Side-chain substitutions in a minibinder against a ubiquinol-cytochrome c chaperone domain

The target was a ubiquinol-cytochrome c chaperone domain-containing protein from Hyphomonadaceae.

Target sequence: MAVWQAESTHMMFLSRLFPHRARKSEAASRILEGLTAQARQPVLFAENRIRDTFDGRFEAIALHSALLVRRLNAVGPAGNELVSVVMNRLFSQFDYAYRQNAVGDLVVGKKMRKLAEAFAGRMKAYQAGLDGNEPLNEVIFRNLFNGAEGADTEAMTSYVRAVSEKLADSSDDEMLGGRFEWPAADAFFMN

Starting binder: MDDYEEEVDKVFDFIDEGKEEVKNVDTLDDYMDYLEEKYGSKLSAVMFGFFEVFMRWAWKKYNKQ

The predicted pose of the binder on its target:
């Protein structure tokens, strides 16, 4: 069959049989670690920034996930596959965390459904902002800051644009390998 | 508008529709391969990642029978 023939670069060795899969698996781990580290940077969390609560930490990870997903999807099918792996690992971490809080399976299922609804909504909202279909600052104000009037939306918007630009400047190969860099957030937030 | 709520609903609909296949496969990997082949193209990559969490949960729930 043509599909099996296309995969017929079955190799001289087992480790070479799936070099792109091995890279993607290792790459998915690097990507998830970088994503979570970037979203947890302390500078993002302050009274006029993201609140340091469970909900705020969710909003930070959803924002950074939207930026990453946008960039990986632009690679094409290989990027799409990597998105699914990284997002599965991220959602699995949330599932594990809910279970560690001694909640039952039915309650965890309901929480995971609500999480997915919120996450999907954030994906759509941030893509609209990044595409220019809505003002990005308004998307950030509504979603990241939950309409809090004291929030430094301008600085956060500048940071988000810098993240988008930094990821866009990385090559497709760097993105697929998980060997790209995020910008330092400190430069965008003055004290 | 709330296209993403429809996709979340689809995940749970696909789990419910596919739960009977648990009886026809021997391993979790075969179960997940079946669901991916049948439903994978109907979901975004992000929501496919979410779907896989629930494939594993459904396996545990329905394979105990």
């Amino acid at each position: 069959m043509a599909v099996w023939q296309a995969e017929s670069t079955h190799m001289m060795f087992l480790s070479r049989l799936f070099p792109h899969r091995a890279r993607k698996s290792e790459a998915a781990s690097r990507i998830l670690e970088g994503l979570t580290a970037q979203a947890r940077q302390p500078v993002l969390f302050a009274e006029n920034r993201i609140r340091d609560t469970f909900d705020g930490r969710f909003e930070a990870i959803a924002l950074h996930s939207a930026l990453l997903v946008r960039r990986l999807n632009a690679v094409g099918p290989a990027g799409n596959e990597l998105v699914s792996v990284v997002m599965n690992r991220l959602f699995s971490q949330f599932d594990y965390a809910y279970r560690q809080n001694a909640v039952g399976d039915l309650v965890v299922g309901k929480k995971m459904r609500k999480l997915a609804e919120a996450f999907a909504g954030r994906m759509k909202a941030y893509q609209a902002g990044l595409d220019g279909n809505e003002p990005l600052n308004e998307v950030i104000f509504r979603n990241l800051f939950n309409g809090a009037e004291g929030a430094d939306t301008e600085a956060m918007t500048s940071y988000v644009r810098a993240v988008s630009e930094k990821l866009a400047d990385s090559s497709d190969d760097e993105m697929l390998g998980g060997r790209f860099e995020w910008p330092a957030a400190d430069a965008f937030f003055m004290n | 508008m709330d296209d993403y709520e429809e996709e979340v609903d689809k995940v749970f609909d696909f789990i419910d529709e596919g739960k009977e296949e648990v009886k026809n496969v021997d391993t979790l990997d075969d179960y997940m391969d079946y669901l991916e082949e049948k439903y994978g193209s109907k979901l975004s990559a992000v929501m496919f990642g979410f779907f896989e969490v629930f494939m594993r949960w459904a396996w545990k729930k329905y394979n105990k029978q």

All structures and binding effects described here were computed, not measured.

The first design carried E52->K in binder helix 3. Of the two, the starting binder and this variant, the better predicted binder was the variant. The glutamate had only grazed target N88, whereas the lysine packed against it. Elsewhere, binder D29 gained a salt bridge to target R21, and binder D9 no longer sat close to the like charge of target E117. Lysine's long, flexible chain probably fitted this polar surface better, though the distant changes may also have helped. This became the working design.

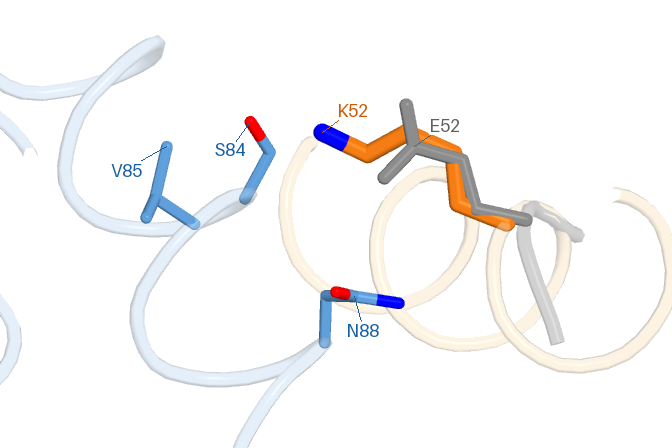
E52->K beside target S84, V85 and N88, with the old side chain gray, the new one orange and target residues blue. Here and below, any dashes link polar atoms that lie close in one sampled model; some don't hold up in repeat predictions, and the text doesn't count them.

The second design combined D2->Q in the binder's N-terminal loop with D9->Y and F12->Y in helix 1. Next to the working design, it was predicted to bind about equally well. Binder Y12 gained hydrogen bonds to target E117 and the backbone of R113, and binder E5 paired with target K124. However, the tyrosine at position 9 gave up the aspartate's salt bridge to target R113. The gains and losses may have cancelled, and nothing was carried forward.

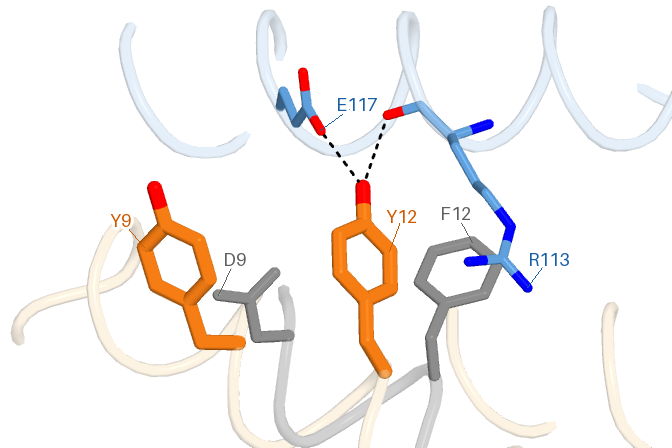
F12->Y and D9->Y with target R113 and E117.

Swapped into the working design, Y4->S in helix 1 with V46->W and M47->W in helix 3 severely impaired predicted binding. Binder V46 had nestled among target V69, M87, F91 and F119, while Y4 and M47 had rested on target A120. The variant could not be placed reliably, so there were no new contacts to read. Adjacent tryptophans may have been too bulky for this hydrophobic patch, but neither was tested alone.

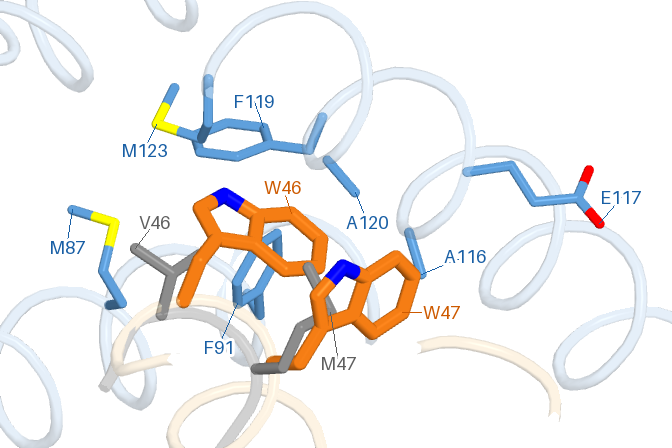
V46->W and M47->W laid onto the working design's pose, with target M87, F91, F119 and A120.

For F54->H, in binder helix 3, the prediction was reduced binding. The phenylalanine had covered target G109 and M112, but the smaller, more polar histidine only brushed M112. Binder D33 also lost its salt bridge to target R21, and binder V46 lost touch with target F91. The cost may have come from these wider changes as much as from the ring itself.

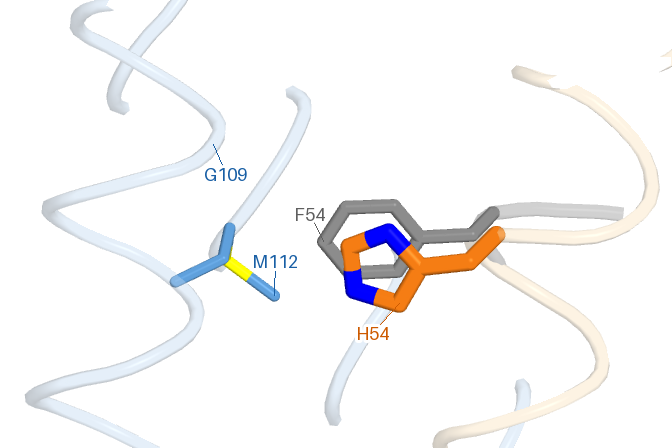
F54->H with target G109 and M112.

Next came D2->L, Y4->M and V8->E, near the binder's N-terminus. Between this variant and the working design, the prediction favored the working design. Binder V8 had lain against target A116 and E117, whereas the new E8 and M4 hardly reached the target. The salt bridge from binder D9 to target R113 disappeared too. A carboxylate next to target E117 was plausibly a poor replacement for a compact hydrophobic group, although its effect was not isolated.

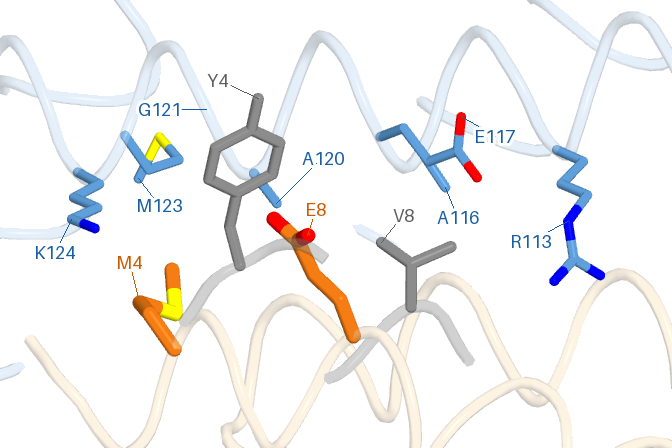
V8->E and Y4->M with target A116, E117 and A120.

Compared with the working design, the A45->S variant in helix 3 was expected to bind about as well. The alanine had touched target N80, V83 and S84. The serine kept N80 and V83 and added a hydrogen bond to the N80 backbone, but stopped packing against S84. Either small residue apparently fitted, and the alanine stayed.

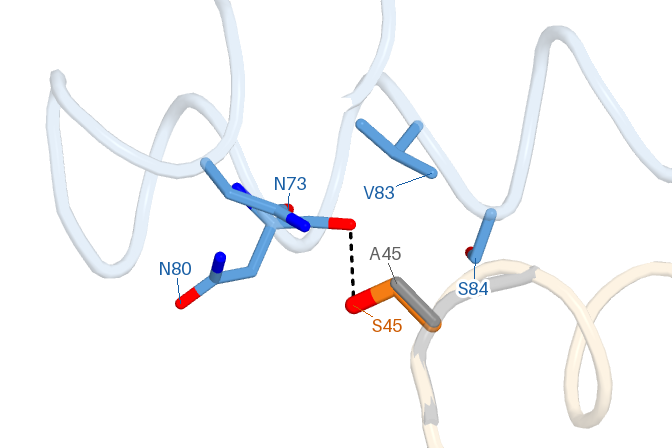
A45->S with target N80, V83 and S84.

Introduced at the tip of the binder's N-terminal loop, M1->Q left predicted binding essentially unchanged. The methionine had made no lasting contact, and the glutamine merely skimmed target K124. Binder D29 and D33 lost their salt bridges to target R21 without evident cost, suggesting that those pairings contributed little.

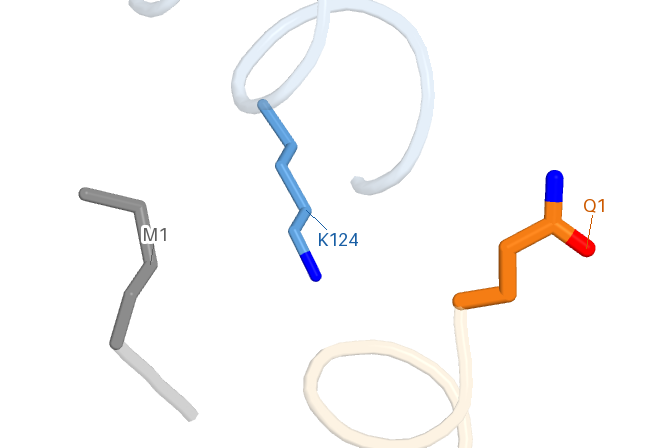
M1->Q near target K124, with the earlier binder laid onto the new pose.

Another design joined D3->E in helix 1 to V53->T and K61->L in helix 3. The predicted result was much weaker binding. Binder V53 had leaned on target F91 and D95. The threonine kept F91 and hydrogen-bonded to target N88, but let go of D95. The leucine could not replace the salt bridge from binder K61 to target D105, and position 3 remained marginal. A hydroxyl beside a hydrophobic patch, the lost charge pair or both could have been responsible. New hydrogen bonds often gain little, because their partners must first shed water.

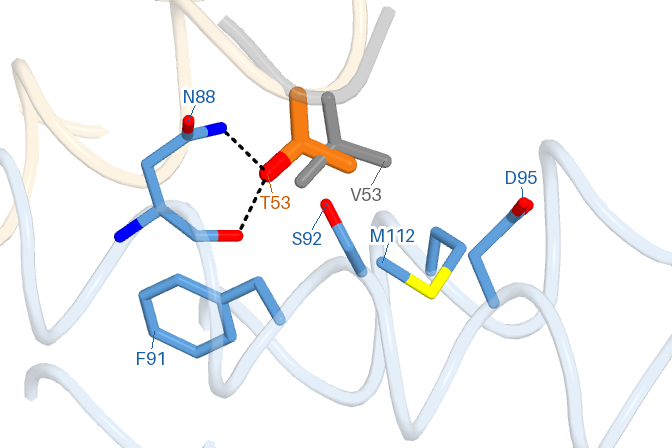
V53->T with target N88, F91 and D95.

Of the working design and a variant with M1->F, Y4->V and V8->D, in the loop and helix 1, the working design was by far the better predicted binder. No dependable bound arrangement emerged. Aspartate is a poor helix former, and at binder position 8 it would have put negative charge beside target E117. That reading agreed with the earlier glutamate there, though both designs also changed binder Y4.

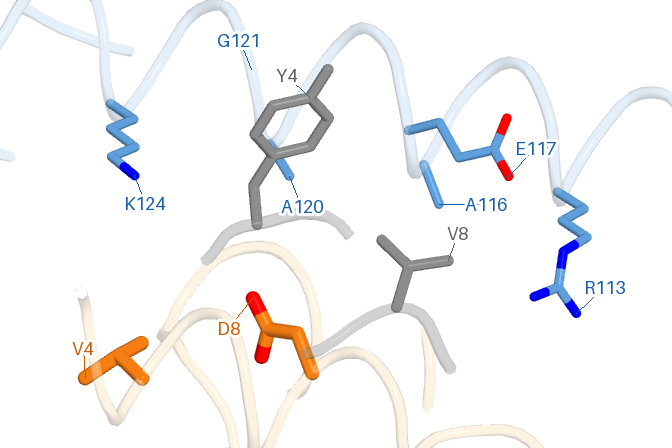
V8->D and Y4->V laid onto the working design's pose, with target A116, E117 and A120.

The next substitutions were Y4->D in helix 1 and F50->I and K61->N in helix 3. Beside the working design, this variant was modelled to bind about equally well. Binder F50 had spanned target F91, M112 and A116, while the isoleucine held only F91. The asparagine lost the salt bridge to target D105. In possible compensation, binder D4 met target K124, binder V53 reached target N88, and the binder G49 backbone hydrogen-bonded to target S84. The design was not kept, but it suggested that losing K61 was not enough to explain the earlier drop involving V53->T.

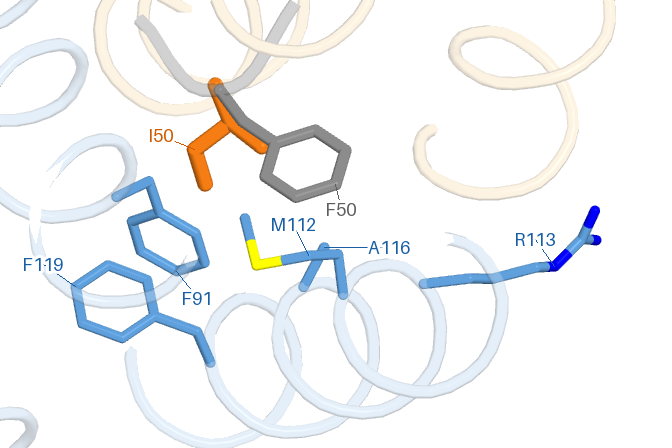
F50->I with target F91, M112 and A116.

Placed together in the working design, D2->E, D9->E and F54->E made no appreciable difference to predicted binding. In helix 1, binder E9 preserved the salt bridge to target R113. In helix 3, binder E54 gave up the packing on target G109 and M112 and sat near the like charge of target D95. A new salt bridge from binder E5 to target K124 may have offset this, but the contacts did not really explain why glutamate was tolerated where histidine was not.

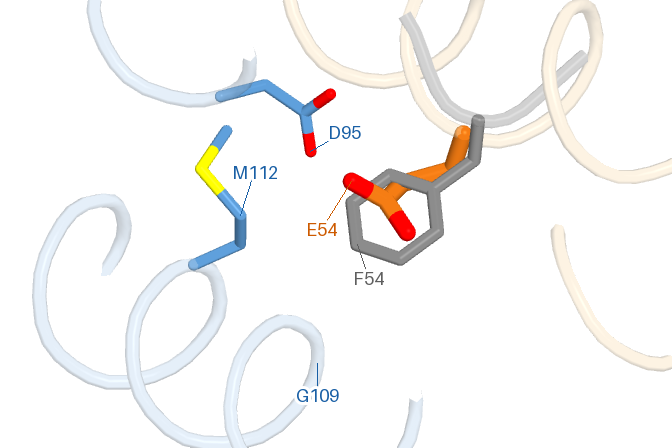
F54->E with target D95, G109 and M112.

Then came E36->N in helix 2 with G49->D and F54->M in helix 3. The computed outcome was a large loss of binding. Removing the charge of binder E36 near target E81 would ordinarily seem helpful, but the variant had no trustworthy pose to examine. Binder G49 had approached closely enough for its backbone to hydrogen-bond to target N88, so there may have been no room for an aspartate. The other substitutions could have contributed as well.

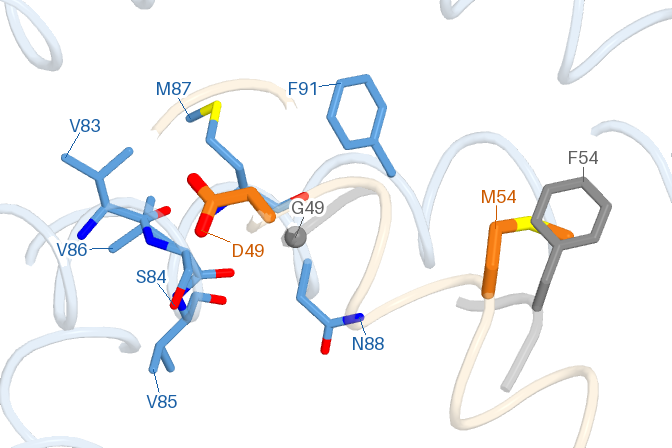
G49->D and F54->M laid onto the working design's pose, with target S84, M87, N88 and F91.

One design spread D3->W, D33->N and M47->N across binder helices 1, 2 and 3. Of this variant and the working design, the prediction strongly preferred the working design. None of the new side chains held a steady contact, so the salt bridge from binder D33 to target R21 and the packing of binder M47 on target A120 were gone. The binder also shifted, bringing its F50 against target L115 and F119. A polar residue at position 47 might have unsettled the seating of helix 3, although the cause could not be separated out.

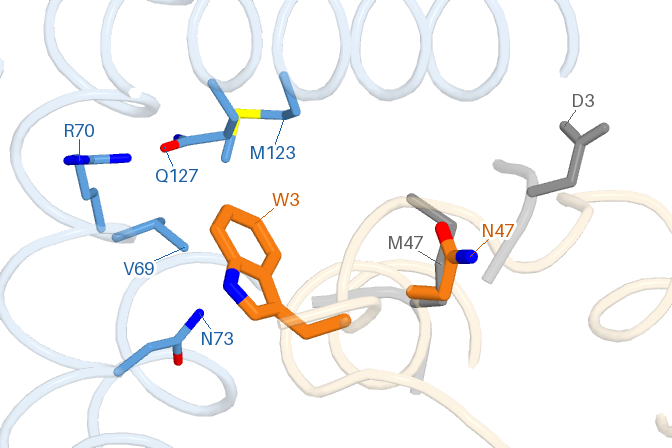
D3->W and M47->N with target V69, R70, N73 and M123, the earlier binder laid onto the new pose.

Relative to the working design, D29->E in helix 2 gave about the same predicted binding. The longer acid kept the salt bridge to target R21, as might be expected of a conservative change. Binder E5 picked up target K124 while binder V8 slipped off target A116, and the substitution was not retained.

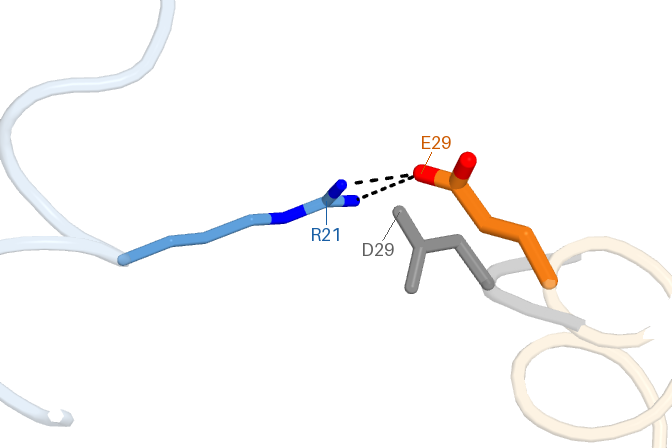
D29->E with target R21.

Built into the working design, Y4->S and V8->A in helix 1 with K61->Y in helix 3 sharply lowered predicted binding. The serine still touched target A120, the alanine kept target E117 but lost A116, and the tyrosine turned the salt bridge to target D105 into a hydrogen bond. Shrinking side chains on neighboring turns may have left helix 1 underpacked. Still, the A116 contact had been lost harmlessly in other designs, so the contacts explained the size of the drop poorly.

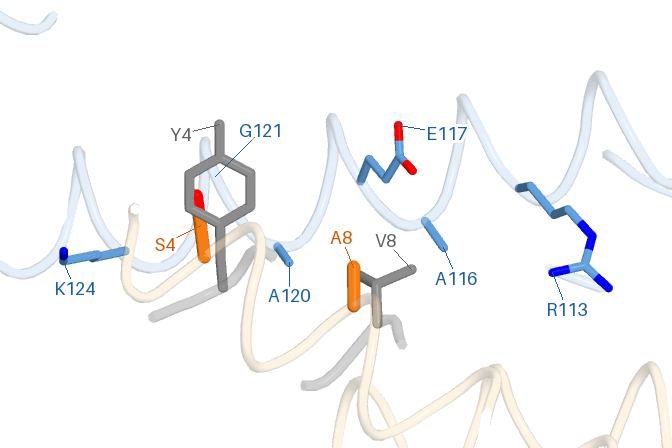
Y4->S and V8->A with target A116, E117 and A120.

For Y4->A in helix 1 with V46->Y and W57->Y in helix 3, the predicted call was enhanced binding. Binder Y46 kept target M87, F91 and F119 and exchanged V69 for M123. Binder W57 had hydrogen-bonded to target D95 and lain against R99, whereas Y57 both packed against and hydrogen-bonded to target R99 and D105. Binder A4 sat against target A120 and K124. A tyrosine ring plausibly filled the hydrophobic patch well, and the mix of ring and hydroxyl at position 57 suited its charged neighbors. The credit belonged to the set, which became the working design.

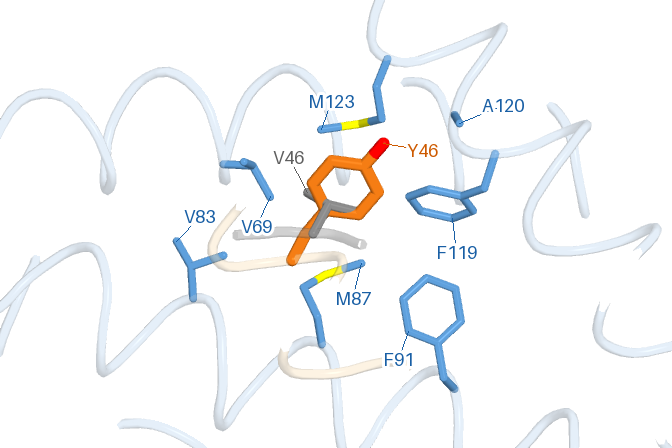
V46->Y with target V69, M87, F91, F119 and M123.

On that background came D9->Q and F12->Y in helix 1 and Y57->R in helix 3. Of the two, the working design remained the better predicted binder. The arginine hydrogen-bonded to the backbone of target D105, but lost the tyrosine's packing and brought positive charge close to target R99. Binder Q9 reduced the salt bridge with target R113 to a hydrogen bond, while binder Y12 rested on R113 as the phenylalanine had. Poorer charge matching was a likely contributor.

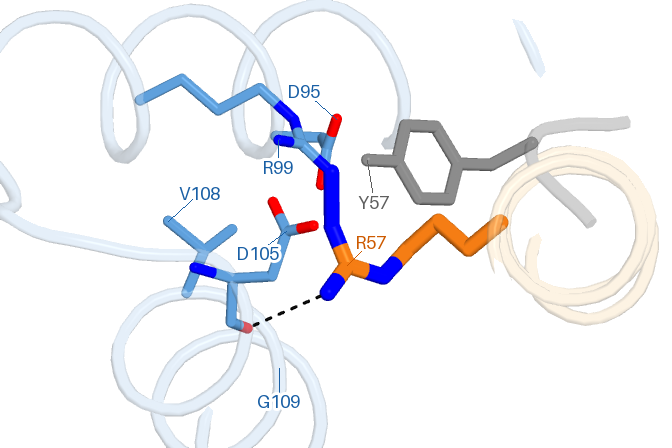
Y57->R with target D95, R99 and D105.

The best design overall therefore carried Y4->A, V46->Y, E52->K and W57->Y. It had a confidently modelled interface and was predicted to bind far better than the starting binder.

Final sequence: MDDAEEEVDKVFDFIDEGKEEVKNVDTLDDYMDYLEEKYGSKLSAYMFGFFKVFMRYAWKKYNKQ

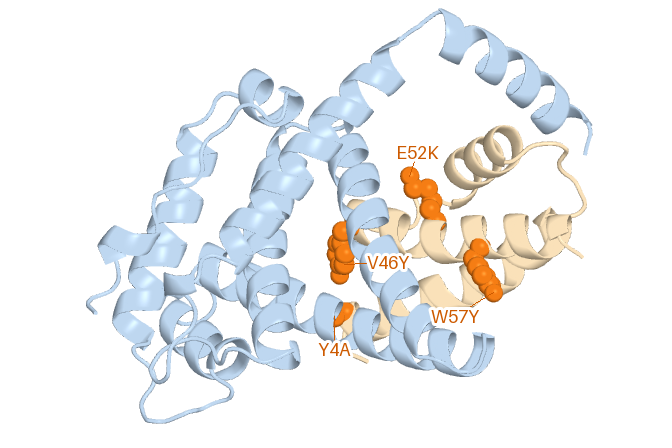
The whole final complex, with the target pale blue, the binder pale orange and side chains that differ from the start as orange spheres.

Taken together, the predictions favored a binder whose helix 3 laid hydrophobic side chains, Y46, F50 and V53, around target F91 and its neighbors M87, M112 and F119. Small residues suited binder positions 45 and 49, and lysine in place of glutamate at 52, against target N88, was the only gain traced to a single substitution. Binder Y57 matched target R99 and D105. In helix 1, the favored arrangement kept valine at 8, with an acid at 9 and an aromatic ring at 12 facing target R113. Binder positions 1, 2, 4 and 29 were more forgiving, and isoleucine at 50 was tolerated in combination.

The predictions argued against histidine at binder position 54. On the weaker evidence of combined substitutions, they also favored avoiding an acid or alanine at 8, paired tryptophans at 46 and 47, polar replacements at 47, 49 and 53, and a positive charge at 57 beside target R99.